The binder covers a helical surface on a transcriptional regulator from the Parcubacteria group. A cluster of arginines lies toward one end of this surface, an exposed isoleucine near the middle, and a group of glutamines beyond it. The binder is a nanobody, numbered sequentially along its chain.

Target sequence, possibly a single domain: MKYKSNKEKQRAIRRLRIAAGQIQGLEKMVEEDRYCIDVLHQSLAIKEALTSFEDLILKNHFYVHVVKQMRTGDAPKAINEILSIYRLSKRK

Starting nanobody: QVQLQESGGGLVQPGGSLRLSCIASGRIFSIDDMGWFRQVPGKERTFVSGITWRTGFEYYVNSVKGRFTISRDRAKNTVYLQMNSLKPEDTAVYYCAAIEFKDLQDYWGQGTQVTVSS

Co-folded model of the target and the binder:
Amino acid sequence: MKYKSNKEKQRAIRRLRIAAGQIQGLEKMVEEDRYCIDVLHQSLAIKEALTSFEDLILKNHFYVHVVKQMRTGDAPKAINEILSIYRLSKRK
Amino acid sequence: QVQLQESGGGLVQPGGSLRLSCIASGRIFSIDDMGWFRQVPGKERTFVSGITWRTGFEYYVNSVKGRFTISRDRAKNTVYLQMNSLKPEDTAVYYCAAIEFKDLQDYWGQGTQVTVSS
Repeated sequence: MKYKSNKEKQRAIRRLRIAAGQIQGLEKMVEEDRYCIDVLHQSLAIKEALTSFEDLILKNHFYVHVVKQMRTGDAPKAINEILSIYRLSKRK
Repeated sequence: QVQLQESGGGLVQPGGSLRLSCIASGRIFSIDDMGWFRQVPGKERTFVSGITWRTGFEYYVNSVKGRFTISRDRAKNTVYLQMNSLKPEDTAVYYCAAIEFKDLQDYWGQGTQVTVSS
């Protein structure tokens, strides 16, 4: 996958680096027998970080590929890819 | 919409300590996480430590665990990085970052140089 710029690629990597750090912190919470509600809240916060990463990937896909596909007459491919992502997000 | 200002960098000997500060201003109510990244010339910024602003949950890259402590003071809109047992490999420009996950915004400070050398 191409990114709009190296800057956008680094934004995506940053989200992953943040999430990896948060997971390691969550492991420590479990090892320390931290209160279960706090562990669950932190787990949900990690999901928000990953959702942000997914949003960056999707936004970049639209900018780099979908706009080009619409301009070059490859609209069916663009529509099918968007629908594929939508269907996947609904299944969870 | 968020401005960040770092301070506290400098030159220290191996085994020494430094405390970095970062003051946030502007539309800070939407910030999810704040943290520190560092950059060595010729390489990309790498994650060091982060804190979830609302809850105070702290997290670190493995290479700094036990040596660095992140904290925040919500009344002063400030995040701190206490760096102990500094090593030459910690030498870098340290950047404060503020991240909005939903709105996909990353805010950065100007950077502060940390140099660990005898």

All structures and outcomes here come from computation, and none from experiment. Each variant makes one or more swaps in the running best, initially the starting nanobody, and is compared with it.

The first variant, Ile99Phe in CDR3, ranks better. Both side chains rest against the target's Ile18, so no new partner is gained, but the broader ring may cover this hydrophobic residue more fully. Phe99 is carried forward.

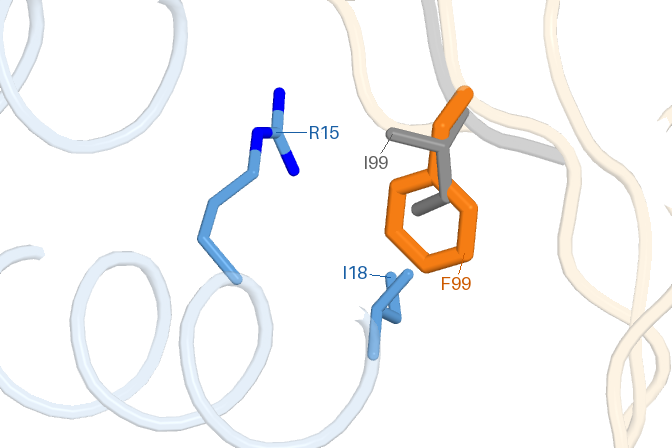
Ile99Phe beside the target's Arg15 and Ile18, with the old side chain gray, the new one orange and target residues blue. In every panel, a dashed line is a polar contact in that particular model; the description keeps to bonds found in a majority of the models.

Combining Leu104Tyr, Gln105Glu and Asp106Gln in CDR3 is predicted to be very damaging, and no reliable binding arrangement emerges. In the running best, Leu104 lies against the target's Ser52, Asp55 and Leu56, while Asp106 forms salt bridges with its Arg11 and Arg15. Glutamine cannot supply that charge, and the new glutamate next door apparently does not compensate.

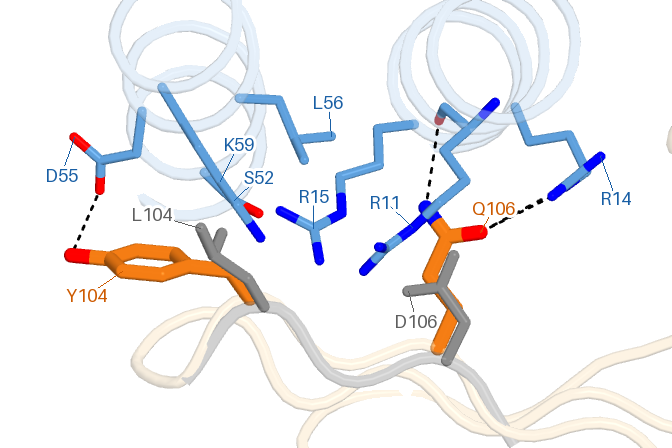
Leu104Tyr and Asp106Gln near the target's Arg11, Arg14, Arg15, Ser52, Asp55 and Leu56.

With Phe57Gln, Tyr59Leu, Phe99Asp and Asp106Ser, predicted affinity is far lower and the nanobody cannot be placed with confidence. The swaps remove the CDR2 rings that cover the target around Gly21, Gln22 and Gly25, put a charge where Phe99 meets the target's Ile18, and neutralize position 106. Any of these could contribute.

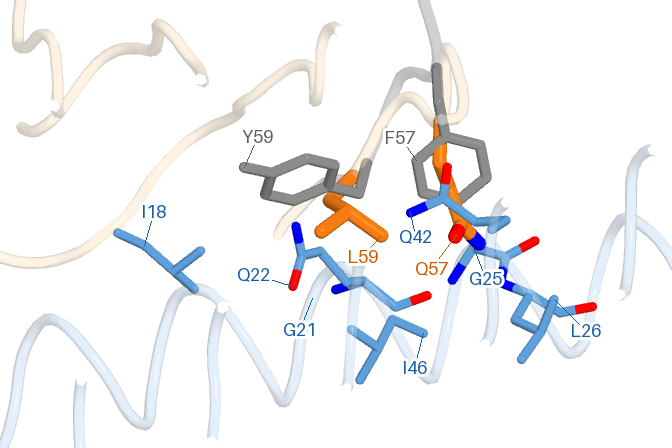
Phe57Gln and Tyr59Leu, laid onto the earlier design's pose, near the target's Ile18, Gly21, Gln22, Gly25 and Gln42.

The variant carrying Thr52Val, Phe99Ser and Asp106Trp ranks much worse, again without a dependable model of the complex. The binder's Thr52 only grazes the target at this stage, so the likelier causes are the small polar serine facing the target's Ile18 and the bulky, uncharged tryptophan facing its arginines.

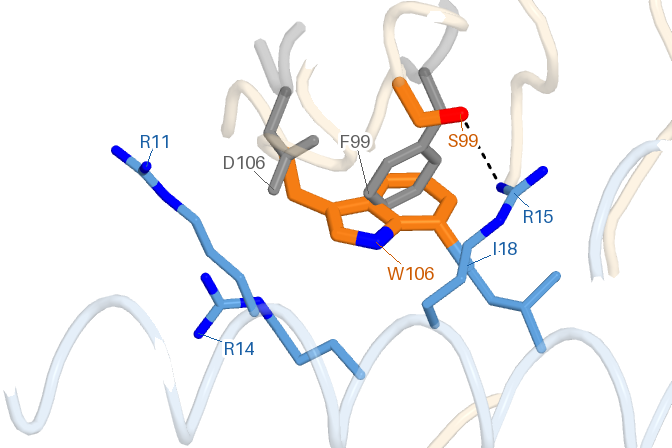
Asp106Trp and Phe99Ser near the target's Arg11, Arg14, Arg15 and Ile18.

Together, Arg54Lys, Phe57Val and Glu100Asp are predicted to be advantageous. Positions 54 and 100 have little contact before or after. Valine at 57 keeps the ring's contacts with the target's Gly25, Met29 and Gln42 but gives up Gln22. The binder's Thr52 now hydrogen bonds to the target's Gln22 and Gln42, and its Thr55 settles against the target's His41. A smaller residue at 57 may let CDR2 sit closer, although no swap is tested alone. This variant becomes the running best.

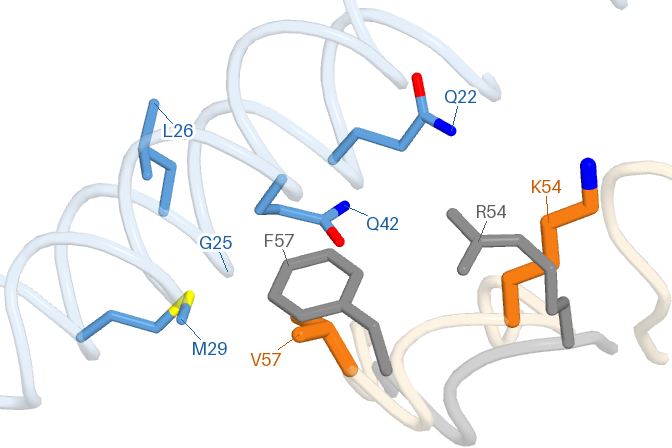
Phe57Val and Arg54Lys, with the target's Gln22, Gly25, Met29 and Gln42.

Lys102Arg, in CDR3, is predicted to be tolerated, ranking about the same. It preserves the charge at a position with no lasting target contact. The salt bridge from the binder's Asp106 to the target's Arg11 drops out with no evident cost, and the running best is unchanged.

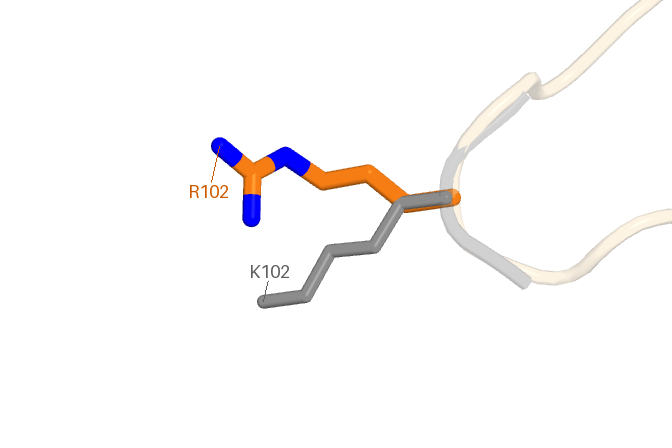
Lys102Arg, with no target residue near enough to be drawn.

A much weaker binder is expected from Asp33Glu, Thr52Asp, Val57Ala and Phe101Leu, which leave the binding position uncertain. In the running best, Asp33 of CDR1 and Thr52 both hydrogen bond to the target's Gln22, and Phe101 spans the target's Arg15, Ile18, Glu48, Ala49 and Ser52. Reshaping those polar side chains while shrinking the hydrophobic ones may disturb too much at once.

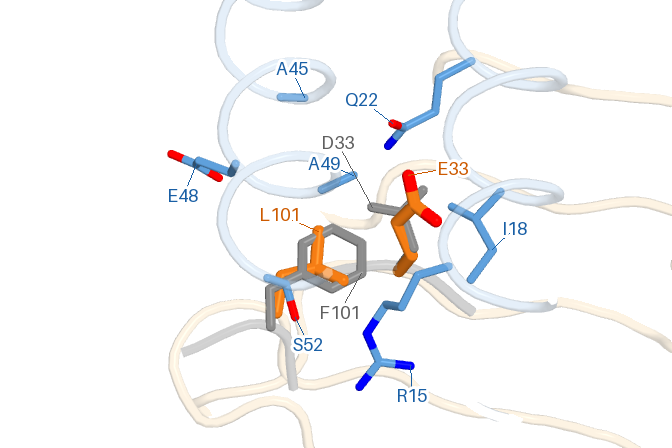
Phe101Leu and Asp33Glu, laid onto the earlier design's pose, near the target's Arg15, Ile18, Gln22, Glu48, Ala49 and Ser52.

Val57Ile, Glu58His, Tyr59Gln and Leu104Asp together rank far worse and give no credible complex. The binder loses the Tyr59 ring that lies across the target's Ile18, Gly21 and Gln22. Aspartate at 104 would also bring a negative charge toward the target's Asp55, a plausible source of repulsion.

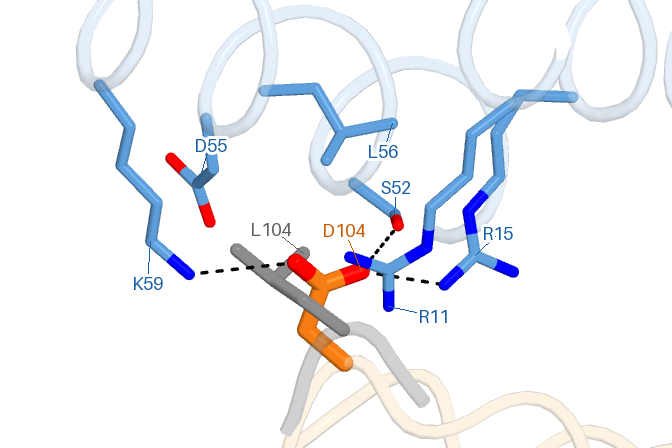
Leu104Asp near the target's Arg11, Ser52, Asp55, Leu56 and Lys59.

Predicted affinity is much lower for Thr55Ile, Tyr59Phe and Leu104Trp, and the docking is again unresolved. Isoleucine cannot reproduce the hydrogen bond from the binder's Thr55 to the target's Gln42, and tryptophan may be too large for the site of Leu104. Position 59 loses only a hydroxyl, whose importance cannot be separated from the other changes.

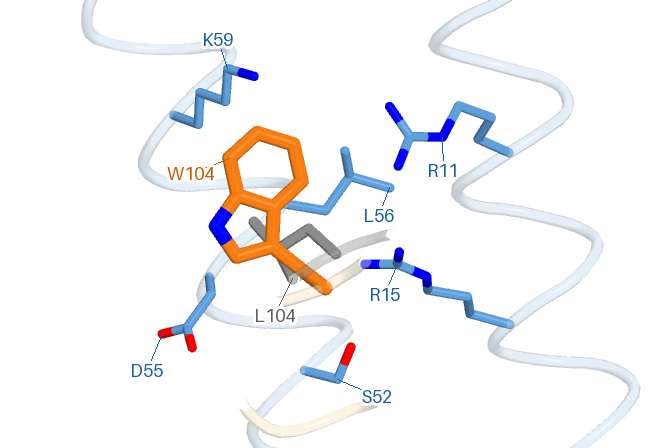
Leu104Trp near the target's Arg11, Ser52, Asp55, Leu56 and Lys59.

The set Val57Ala, Phe99Ile, Phe101Met and Leu104His is predicted to be tolerated, with no clear change in rank. Alanine loses the target's Gly25 and Met29, but Ile99 still meets its Ile18, and Met101 retains most of the ring's contacts. His104 keeps leucine's contacts, including a backbone hydrogen bond to the target's Arg11, and adds a hydrogen bond to its Asp55. Gains and losses may cancel, and the swaps are not kept.

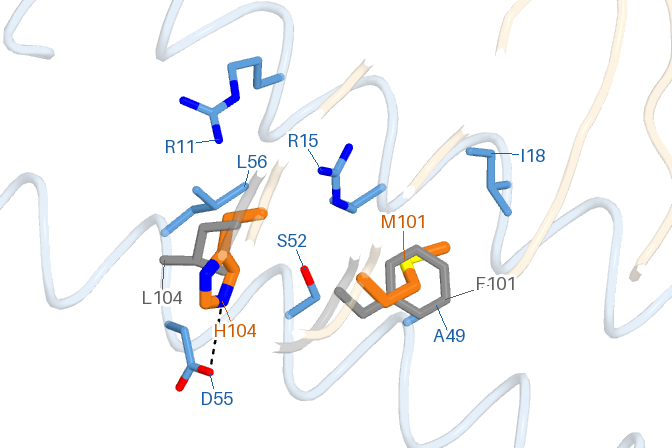
Phe101Met and Leu104His among the target's Arg11, Arg15, Ile18, Ala49, Ser52, Asp55 and Leu56.

The variant with Phe29Ser, Asp32Asn, Glu58Thr and Gln105Leu is expected to be a stronger binder. In CDR1, Asp32 sits close to the target's Glu48, pairing like charges. Asparagine has nearly the same shape but is neutral, and it hydrogen bonds to that glutamate. This is the likeliest explanation, since positions 29, 58 and 105 have little or no contact either way, though the swap is not isolated. All four pass into the running best.

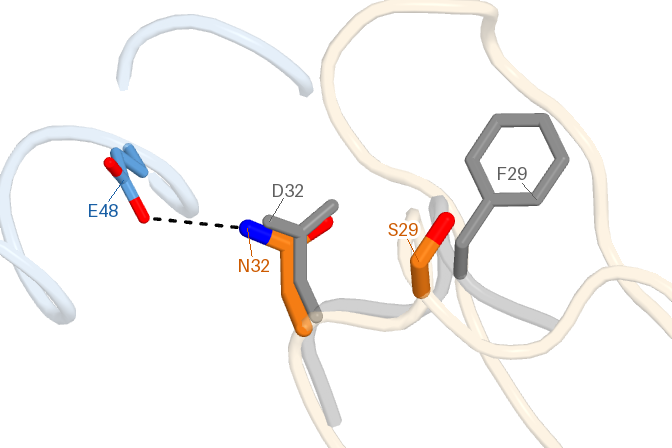
Asp32Asn and Phe29Ser, with the target's Glu48.

Val57Gly, Asp100Thr and Leu104Phe are predicted to be strongly damaging as a group. Glycine barely reaches the target's Met29 and Gln42. Phe104 touches only the target's Asp55, losing Ser52, Leu56 and the backbone bond to Arg11. The binder's framework Glu44 also lets go of the target's Asn6 and Gln10. New contacts, including a backbone bond from Thr100 to the target's Arg15, do not appear to make up the difference.

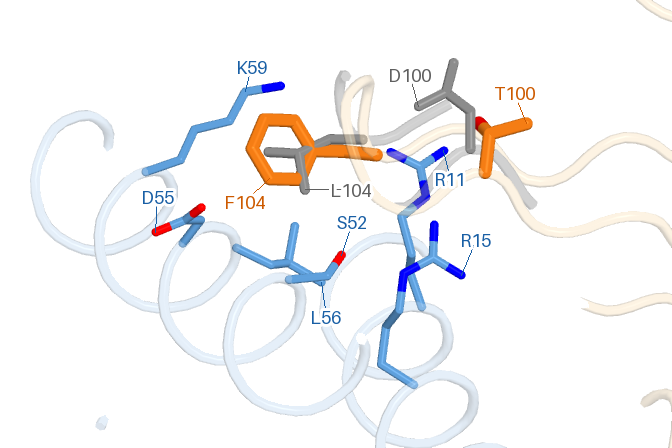
Leu104Phe and Asp100Thr near the target's Arg11, Arg15, Ser52, Asp55 and Leu56.

With Thr55Arg, Phe101Asp and Leu104Asn, the design ranks far worse. Asp101 gains a salt bridge to the target's Arg15, but it abandons Ile18 and Ala49 and approaches the negative Glu48. Asn104 loses its packing against the target's Ser52 and Asp55, and neither Arg55 nor Thr52 of the binder now hydrogen bonds to the target's Gln42. A salt bridge seems a poor exchange for these losses.

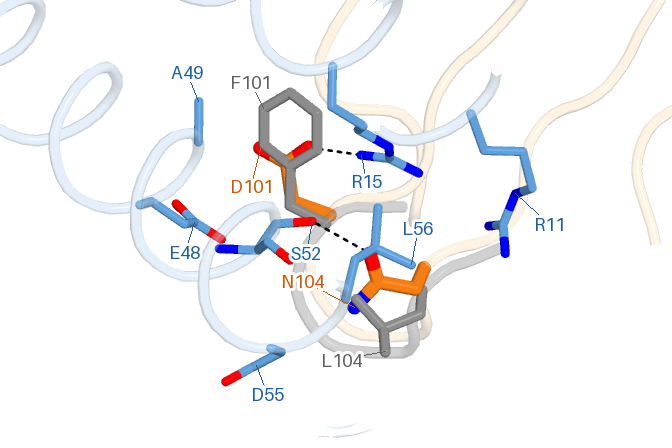
Phe101Asp and Leu104Asn among the target's Arg11, Arg15, Glu48, Ala49, Ser52, Asp55 and Leu56.

Met34Ile, Thr52Asn and Phe101Tyr give lower predicted affinity. Position 34 has no steady contact, but Asn52 loses threonine's hydrogen bonds to the target's Gln22 and Gln42, and Tyr101 no longer reaches the target's Ile18. The added hydroxyl may displace the ring. The bond between the binder's Asn32 and the target's Glu48 disappears too.

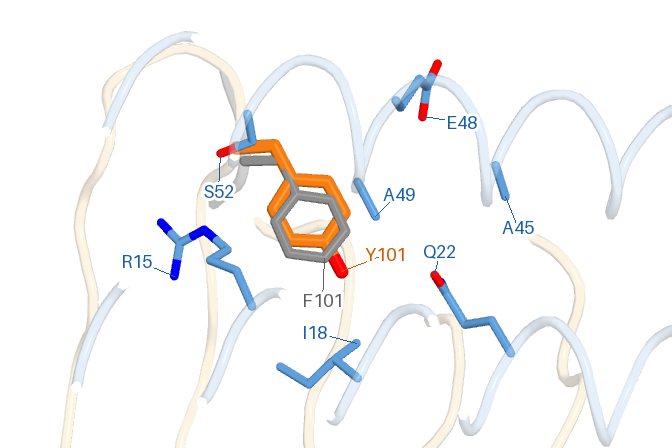
Phe101Tyr among the target's Arg15, Ile18, Glu48, Ala49 and Ser52.

Asp33Val, again with Met34Ile and Thr52Asn, also ranks worse. Here Asn52 keeps the hydrogen bonds to the target's glutamines, so asparagine is capable of making them. Val33 touches the target's Ile18 but cannot hydrogen bond to its Gln22, and the binder's Tyr59 and Phe101 both slip off Ile18. As in the previous variant, Asp106 loses its salt bridge to the target's Arg14. The shared swaps may contribute to both results.

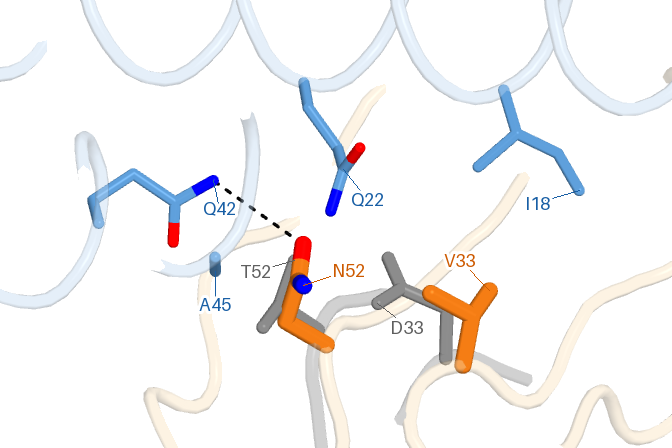
Thr52Asn and Asp33Val near the target's Ile18, Gln22, Gln42 and Ala45.

The combination of Thr55Arg, Leu104Trp, Leu105Asn and Asp106Asn is expected to be a far weaker binder, with no trustworthy placement on the target. Asparagine preserves the shape of Asp106 but removes the charge that pairs with the target's Arg11, Arg14 and Arg15. The larger residues at 55 and 104 may add crowding.

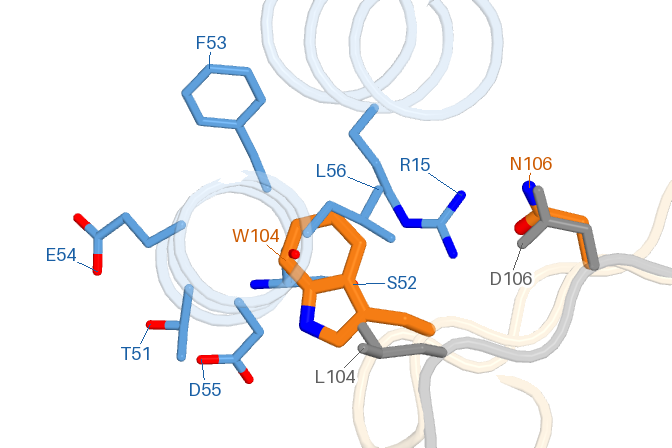
Leu104Trp and Asp106Asn, laid onto the earlier design's pose, near the target's Arg15, Ser52, Asp55 and Leu56.

Asn32Leu, Phe101Met and Leu104Met are predicted to be damaging. Leu32 trades the hydrogen bond to the target's Glu48 for packing against Glu48 and Ala49. Met101 touches only the target's Glu48, and the backbone bond at 104 moves from the target's Arg11 to Arg15, suggesting that CDR3 has shifted. Methionine at 101 fitted well in an earlier variant, so its effect seems to depend on its neighbors.

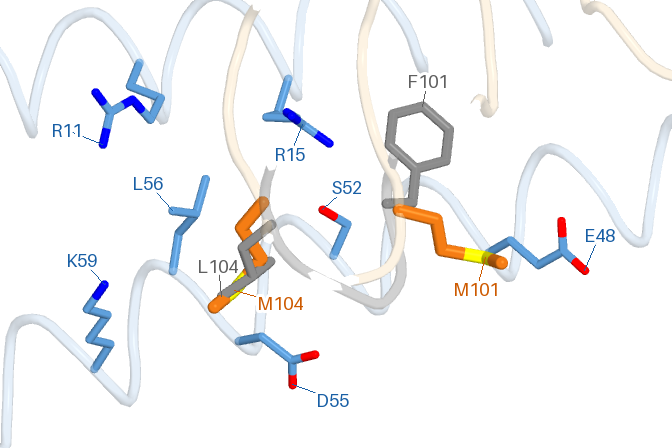
Leu104Met and Phe101Met among the target's Arg11, Arg15, Glu48, Ser52, Asp55 and Leu56.

The best design overall carries Phe29Ser, Asp32Asn, Arg54Lys, Phe57Val, Glu58Thr, Ile99Phe, Glu100Asp and Gln105Leu. It ranks far better than the starting nanobody, and its interface is modelled with moderate confidence.

Final nanobody: QVQLQESGGGLVQPGGSLRLSCIASGRISSINDMGWFRQVPGKERTFVSGITWKTGVTYYVNSVKGRFTISRDRAKNTVYLQMNSLKPEDTAVYYCAAFDFKDLLDYWGQGTQVTVSS

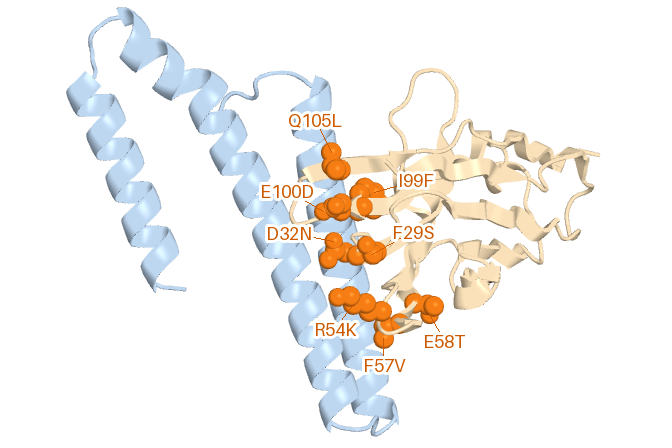
The final complex, with the target pale blue, the binder pale orange and side chains that differ from the start as orange spheres.

The predictions favor a binder that surrounds the target's Ile18 with rings, using Tyr59, Phe99 and Phe101. Of these, only Phe99 is supported by a swap made alone. They also favor Asp106 facing the target's Arg11, Arg14 and Arg15, and a neutral hydrogen-bonding residue such as Asn32 beside its Glu48. The target's Gln22 and Gln42 suit short polar partners, namely Asp33, Thr52 and Thr55, with a compact valine nearby at 57. At 104, leucine fits against the target's Ser52, Asp55 and Leu56, and histidine is tolerated in one combination.

The predictions disfavor a negative charge near the target's Glu48 or Asp55, small polar residues at 99, and phenylalanine, tyrosine or tryptophan at 104. Every variant that replaces Tyr59 or Asp106 ranks far worse, although always alongside other swaps, so both are best kept.